# Edits to a helical minibinder against a DUF2017 family protein

The starting design is an 83-residue minibinder whose three helices lie against a DUF2017 family protein from Actinomycetota. All structures and effects described here are computed predictions, not measurements.

Target sequence: MFKSGIGGRISLKLDDAEKQVLSQIFEQMDDLLQVPNFDKNADPLARMLNMDGSTQISEDPALARLFPDGYSEDEHASADFRRFTEQDLRQAKMDALNDVRLMLMDISGKSAVTPVQAQSWLKAINDVRLVLGTRLEIADEREIDFDVDEPGINLYNYLTYLQGTLLDALS

Starting binder sequence: SEKEREKLKRQLRKLLKKAKKVYKNADEIPSLELAIWYLFRKGALGQLRSRLKKFPKDKEAVELAEDFEYYTNKIYEKVDEKS

This is the structural model for those sequences.
Amino acid sequence: MFKSGIGGRISLKLDDAEKQVLSQIFEQMDDLLQVPNFDKNADPLARMLNMDGSTQISEDPALARLFPDGYSEDEHASADFRRFTEQDLRQAKMDALNDVRLMLMDISGKSAVTPVQAQSWLKAINDVRLVLGTRLEIADEREIDFDVDEPGINLYNYLTYLQGTLLDALS
Amino acid sequence: SEKEREKLKRQLRKLLKKAKKVYKNADEIPSLELAIWYLFRKGALGQLRSRLKKFPKDKEAVELAEDFEYYTNKIYEKVDEKS
């Protein structure tokens, strides 16, 4: 969990089960992000080659929410700009994930969290929560429902709590 | 505040019942799913303990939280065994 300390410093302590699950989910998130964004109109052959093994942003509602169309109104400029900005945004998301994954590999006991690492954690947790929330059709953020016993919802609720501890430590 | 205390105890009883069931069936639950359940418990217990500080003399609520923690620690031992 994240905690605030003297001088607004932030610390993180995770047990082995937390490290294991977080490492696995962030690895899956990294794999999800490594799939190139293919514009259907720009490269039809590349889409054929990926039809069985890849999730395309336009076909996955969760990826669509991760990479919203920033241009939308100009077809020609939007297509080229969308490909460029999605690649930059994808790289920024992967960079945040890599920061978190490296920290998970090295964390032992109570570890200090830098401001840059704190931002990487917020981004990584929020991206995973967005994917889980979209795929599980979570309509709003509610109190933890202790009657629900589904692994995906349980993970979403844990990540919501973990993010809450980081936000409290930053405030 | 009496309403909040009774709601808290109701939530603890539900969590304890689920923890006992999960522990009883732990060998049949896939390792990742069992670990995720343990992580959910850790978040839930942290929130419930923060709320319990308002009612330090409610022995039933304290005992429910201690029993819940006991079973979730037993579940963690199962997760460790499977890893």

The binder's second helix forms the middle of the interface. Its L39 nestles among target A17, E18, V21 and Y158, while its I36 and F40 flank target N154. The first helix meets the target loop carrying F146 and D147, and the third brings binder Y76 against target A17.

## Trial 1: I to F at position 36, G to A at position 43

With these two edits in the second helix, the modelled interaction gets much stronger. I36 touches target P151, N154 and L155, whereas the larger F36 trades polar N154 for nonpolar V21. G43 only grazes target Y161, but alanine's methyl group rests against it. Binder R41 also gains a hydrogen bond to the backbone of target V148.

Fuller hydrophobic packing and alanine's preference for helices may both contribute, though this trial cannot separate the edits. The pair becomes the current lead.

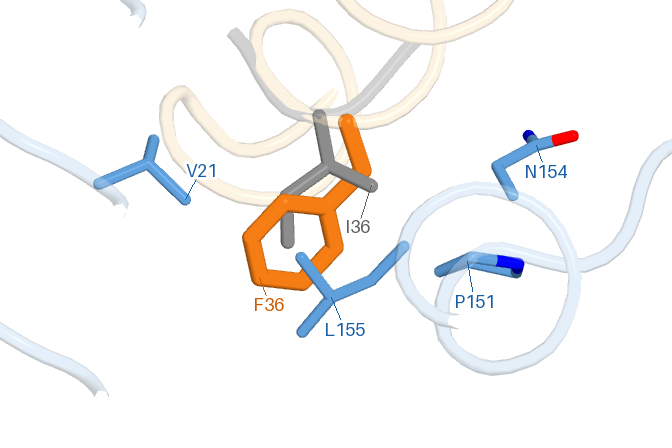
I to F at position 36, with the old side chain gray, the new one orange, and target V21, P151, N154 and L155 blue. In every panel, a dashed line is a polar contact in that particular model; the text follows the consensus of the predictions, so the two can differ.

## Trial 2: K to N at position 14, V to Y at position 79

Together these edits are expected to hurt. In the first helix, K14's salt bridge with target D147 becomes a hydrogen bond. In the third, Y79 leans on target A17, which valine hardly reaches, and hydrogen-bonds to target Q20. The lost charge pairing may outweigh these additions. Neither edit is kept.

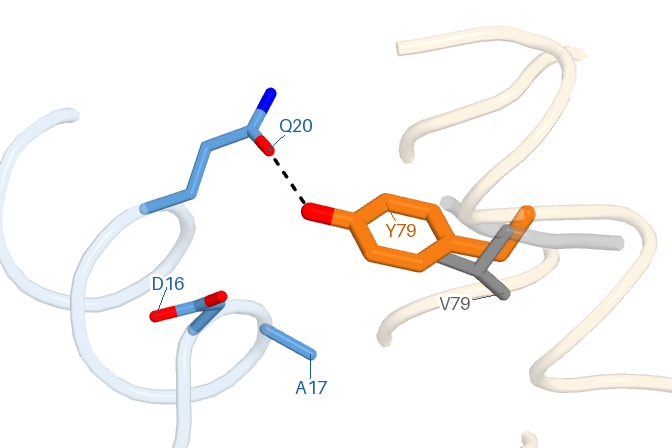
V to Y at position 79, beside target D16, A17 and Q20.

## Trial 3: L to H at position 39

The modelled interaction gets much weaker. Leucine fills a largely hydrophobic site around target V21 and Y158, where a rigid, polar imidazole probably fits poorly. The variant cannot be placed reliably on the target, so its contacts are unknown. L39 stays.

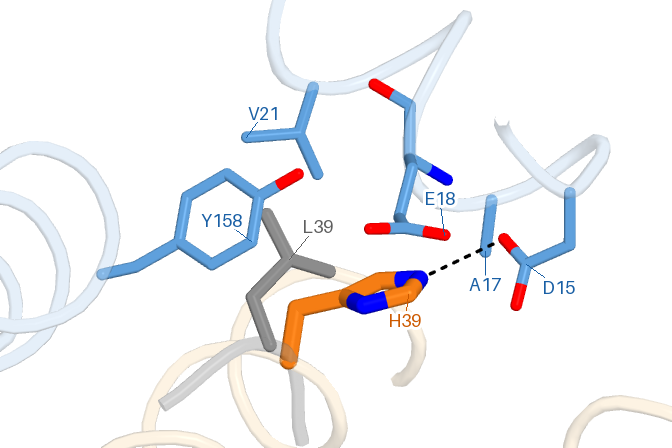
L to H at position 39, with target A17, E18, V21 and Y158.

## Trial 4: E to T at position 33, R to N at position 41

This pair leaves the modelled interaction essentially unchanged. T33 touches target P151 as glutamate does. N41 gives up arginine's salt bridge with target D149 and its hydrogen bonds to target V148 and N154. New packing elsewhere, including binder A43 against target Y158, may compensate, or those polar links may be worth little in competition with water. The current lead stands.

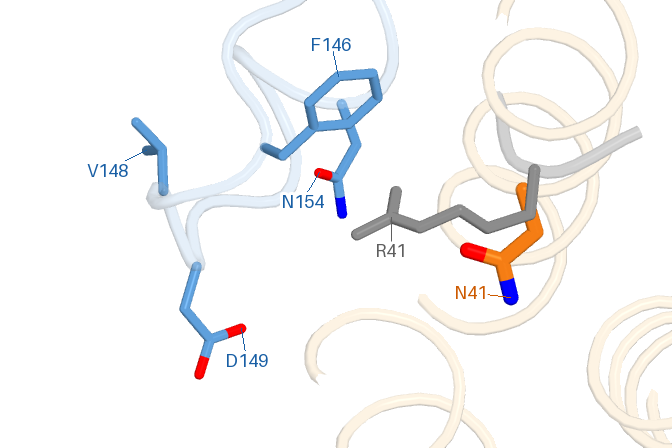
R to N at position 41, near target V148, D149 and N154.

## Trial 5: A to W at position 35

Tryptophan here is expected to hurt badly. Alanine in the second helix just brushes target V21, while the indole presses against target Q20 and V21, and binder Y38 loses its packing with target D15. The contacts alone do not explain so large a loss, although the bulky ring may crowd the helix. A35 is retained.

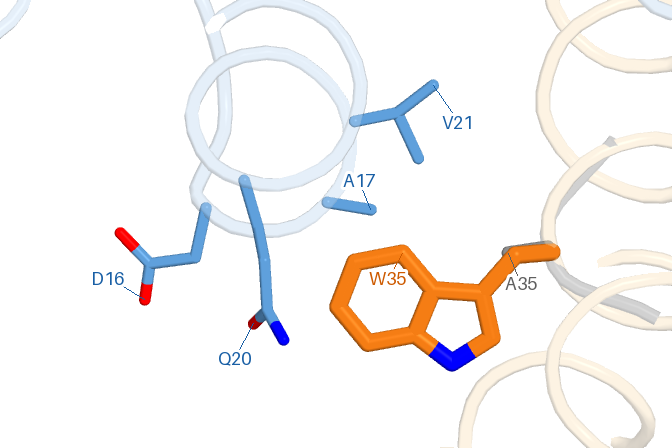
A to W at position 35, facing target A17, Q20 and V21.

## Trial 6: K to Y at position 14

The modelled interaction weakens. Tyrosine lies against target V148 but cannot reproduce lysine's salt bridge with target D147. Beside this acidic loop, positive charge appears more useful than aromatic surface. The edit is dropped.

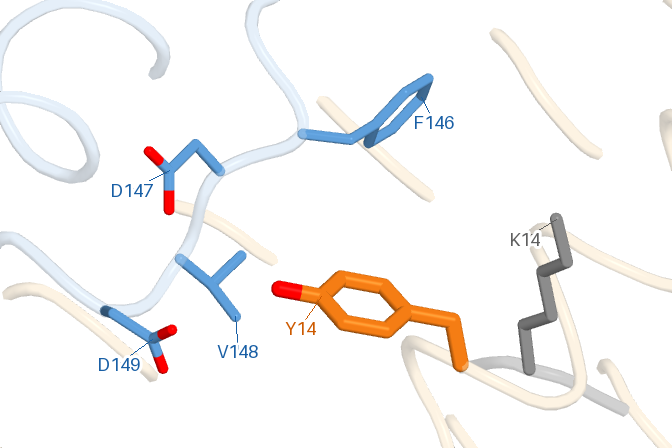
K to Y at position 14, alongside target F146, D147, V148 and D149.

## Trial 7: S to K at position 50

This edit in the second helix is expected to help. Neither side chain holds a consistent target contact in this comparison, so the cause is unclear. Elsewhere, binder F40 and A44 gain contact with target Y161, while binder R41 loses its salt bridge with target D149. Lysine may stabilize the helix or complement the target's negative charge. K50 joins the current lead.

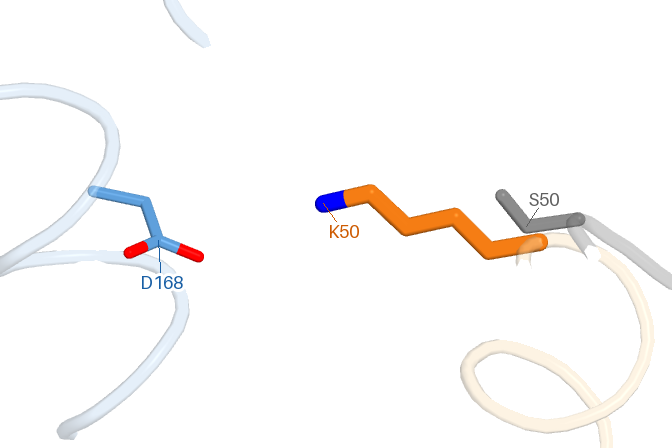
S to K at position 50, shown with target D168.

## Trial 8: A to Y at position 44, Q to L at position 47

The two edits make the modelled interaction much weaker. A44 touches target F146 and Y161, but Y44 keeps only F146, and L47 loses most of glutamine's contact with Y161. In the first helix, binder Q11 and K18 lose contacts with the target loop. Tyrosine may be too large for this close approach, but neither edit is tested alone. Both are discarded.

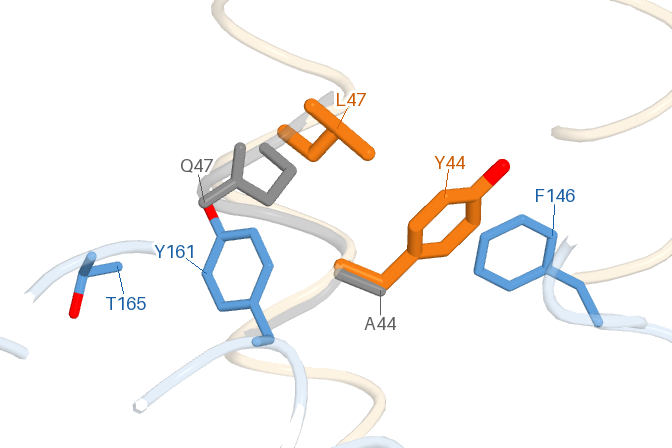
A to Y at position 44 and Q to L at position 47, with target F146, Y161 and T165.

## Trial 9: F to N at position 40

The modelled interaction stays about level. Phenylalanine spans target I144, F146, N154, N157 and Y161, whereas asparagine reaches only F146 and N154. Shifts elsewhere, including a new salt bridge from binder K18 to target D147, may offset the loss. A well-connected residue is not necessarily indispensable. The current lead keeps F40.

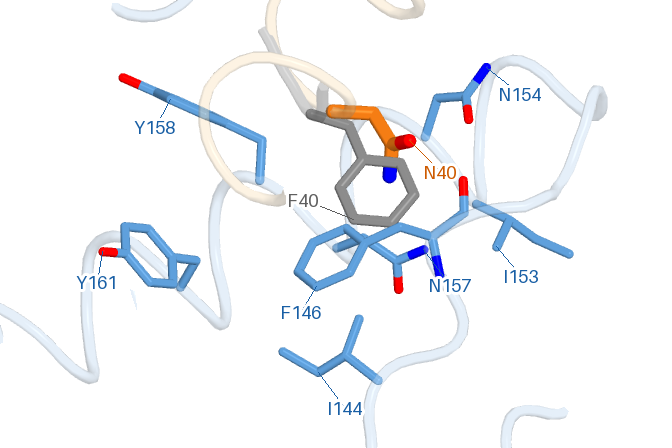
F to N at position 40, among target I144, F146, N154, N157 and Y161.

## Trial 10: F to I at position 36

Restoring the starting residue is expected to hurt. Isoleucine keeps phenylalanine's target partners V21, P151 and L155 and adds N154, but binder F40 loses target Y161 and binder K18 loses target D149. The aromatic ring may fill the patch better and seat its neighbours more favorably. This single reversal supports a role for F36 in the first trial's gain, and F36 remains.

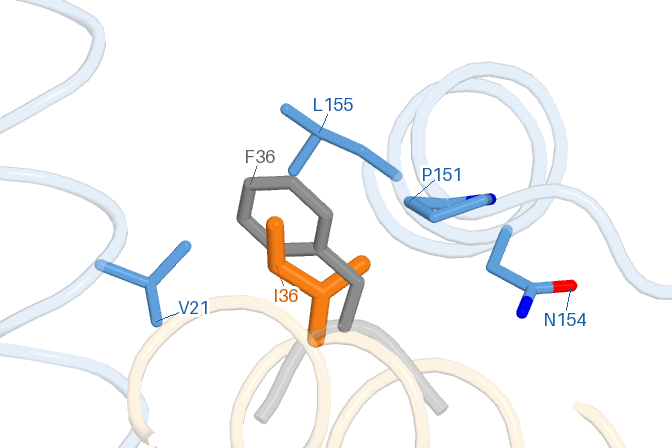
F to I at position 36, against target V21, P151, N154 and L155.

## Trial 11: K to Q at position 14

With glutamine, the modelled interaction gets weaker. A neutral hydrogen bond replaces the salt bridge to target D147, and binder F40 and A44 lose contact with target Y161. As with asparagine and tyrosine, the missing positive charge is a plausible cause. K14 is kept.

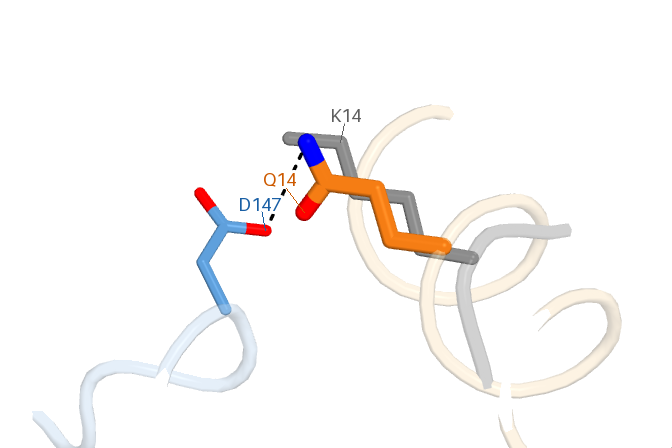
K to Q at position 14, opposite target D147.

## Trial 12: E to P at position 33

Proline is expected to hurt. It touches target P151 just as glutamate does, although binder A44 loses target Y161. Since threonine is tolerated here in a paired edit, the likelier problem is proline's constrained backbone, early in the second helix, rather than the loss of charge. The edit is not adopted.

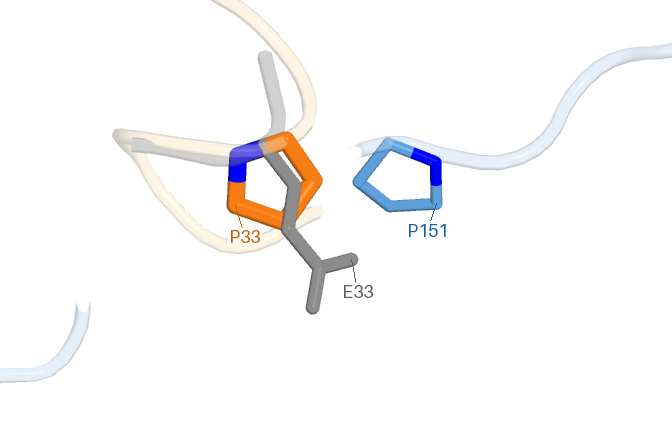
E to P at position 33, next to target P151.

## Trial 13: W to K at position 37, D to M at position 80

The modelled interaction gets stronger. W37 only skims target D149 and N154, whereas K37 forms a salt bridge with D149 and a hydrogen bond to its backbone. Binder R41 regains its own salt bridge to that aspartate. In the third helix, D80 has no lasting target partner, but M80 settles against target D16 and A17.

Adding a positive charge and removing a negative one both plausibly suit this acidic surface, though their shares are unknown. Both edits enter the current lead.

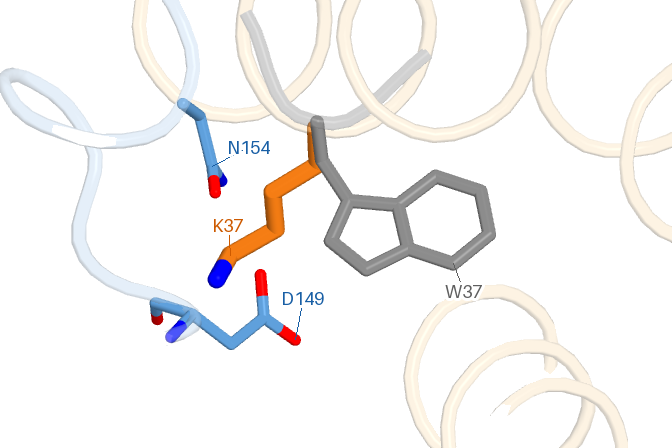
W to K at position 37, near target D149 and N154.

## Trial 14: L to D at position 32, L to Y at position 39

This combination is expected to hurt severely. L32 sits at the fringe near target Q24, while L39 fits against target E18, V21 and Y158. No dependable arrangement emerges for the variant. The histidine result points to tyrosine at position 39 as a likely cause, but aspartate may also contribute. Both leucines stay.

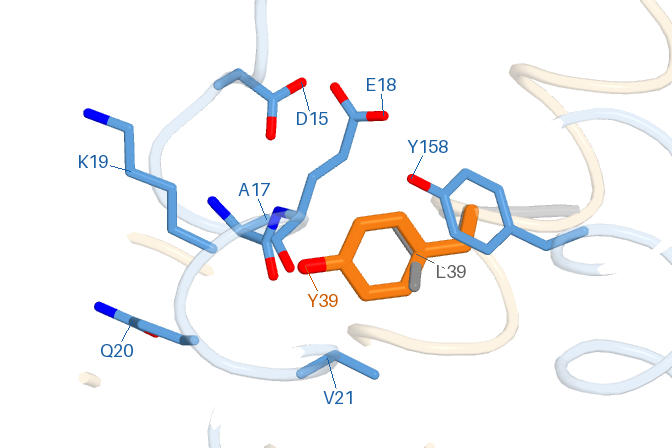
L to Y at position 39, with the variant laid onto the earlier design's pose beside target A17, E18, V21 and Y158.

## Trial 15: R to D at position 51

Reversing this charge makes little difference to the modelled interaction. Arginine in the second helix scarcely reaches target F146, and aspartate finds no stable partner, suggesting a peripheral position. The current lead is unchanged.

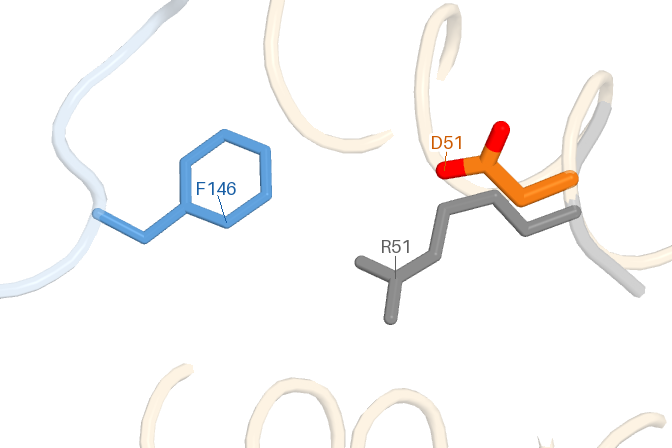
R to D at position 51, shown with target F146.

## The resulting design

The best design overall comes from trial 13, and its modelled interaction is much stronger than that of the start. It carries I to F at position 36, W to K at position 37, G to A at position 43, S to K at position 50 and D to M at position 80. In this complex, binder K50 forms a salt bridge with target D168.

Final binder sequence: SEKEREKLKRQLRKLLKKAKKVYKNADEIPSLELAFKYLFRKAALGQLRKRLKKFPKDKEAVELAEDFEYYTNKIYEKVMEKS

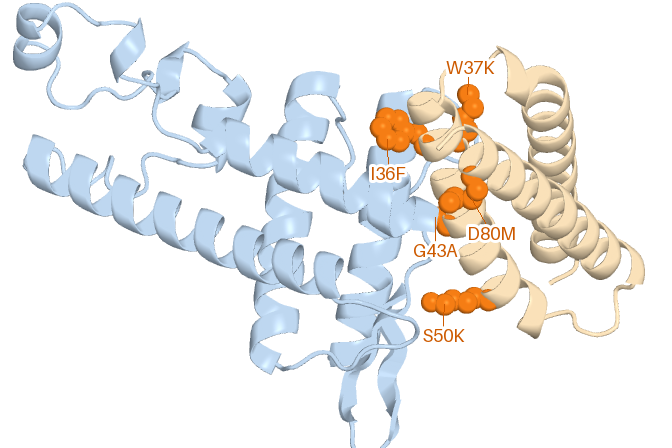
The whole final complex, with the target pale blue, the binder pale orange and side chains that differ from the start as orange spheres.

## What this target wants from a binder

The predictions favor a closely fitted second helix: aromatic F36 against target V21, P151 and L155, aliphatic L39 against target V21 and Y158, and small residues at binder positions 35, 43 and 44. Support for the last two comes only from paired edits, as does support for methionine at binder position 80.

Around this core, they favor positive charge facing the target's aspartates, with lysine at binder positions 14 and 50 and probably 37. K14 outperforms every replacement tried, although its salt bridge is not among the final complex's contacts. Binder positions 40, 41 and 51 appear more forgiving.

The predictions argue against polar rings at binder position 39, bulk at 35 and probably 44, proline at 33, and neutral residues at 14.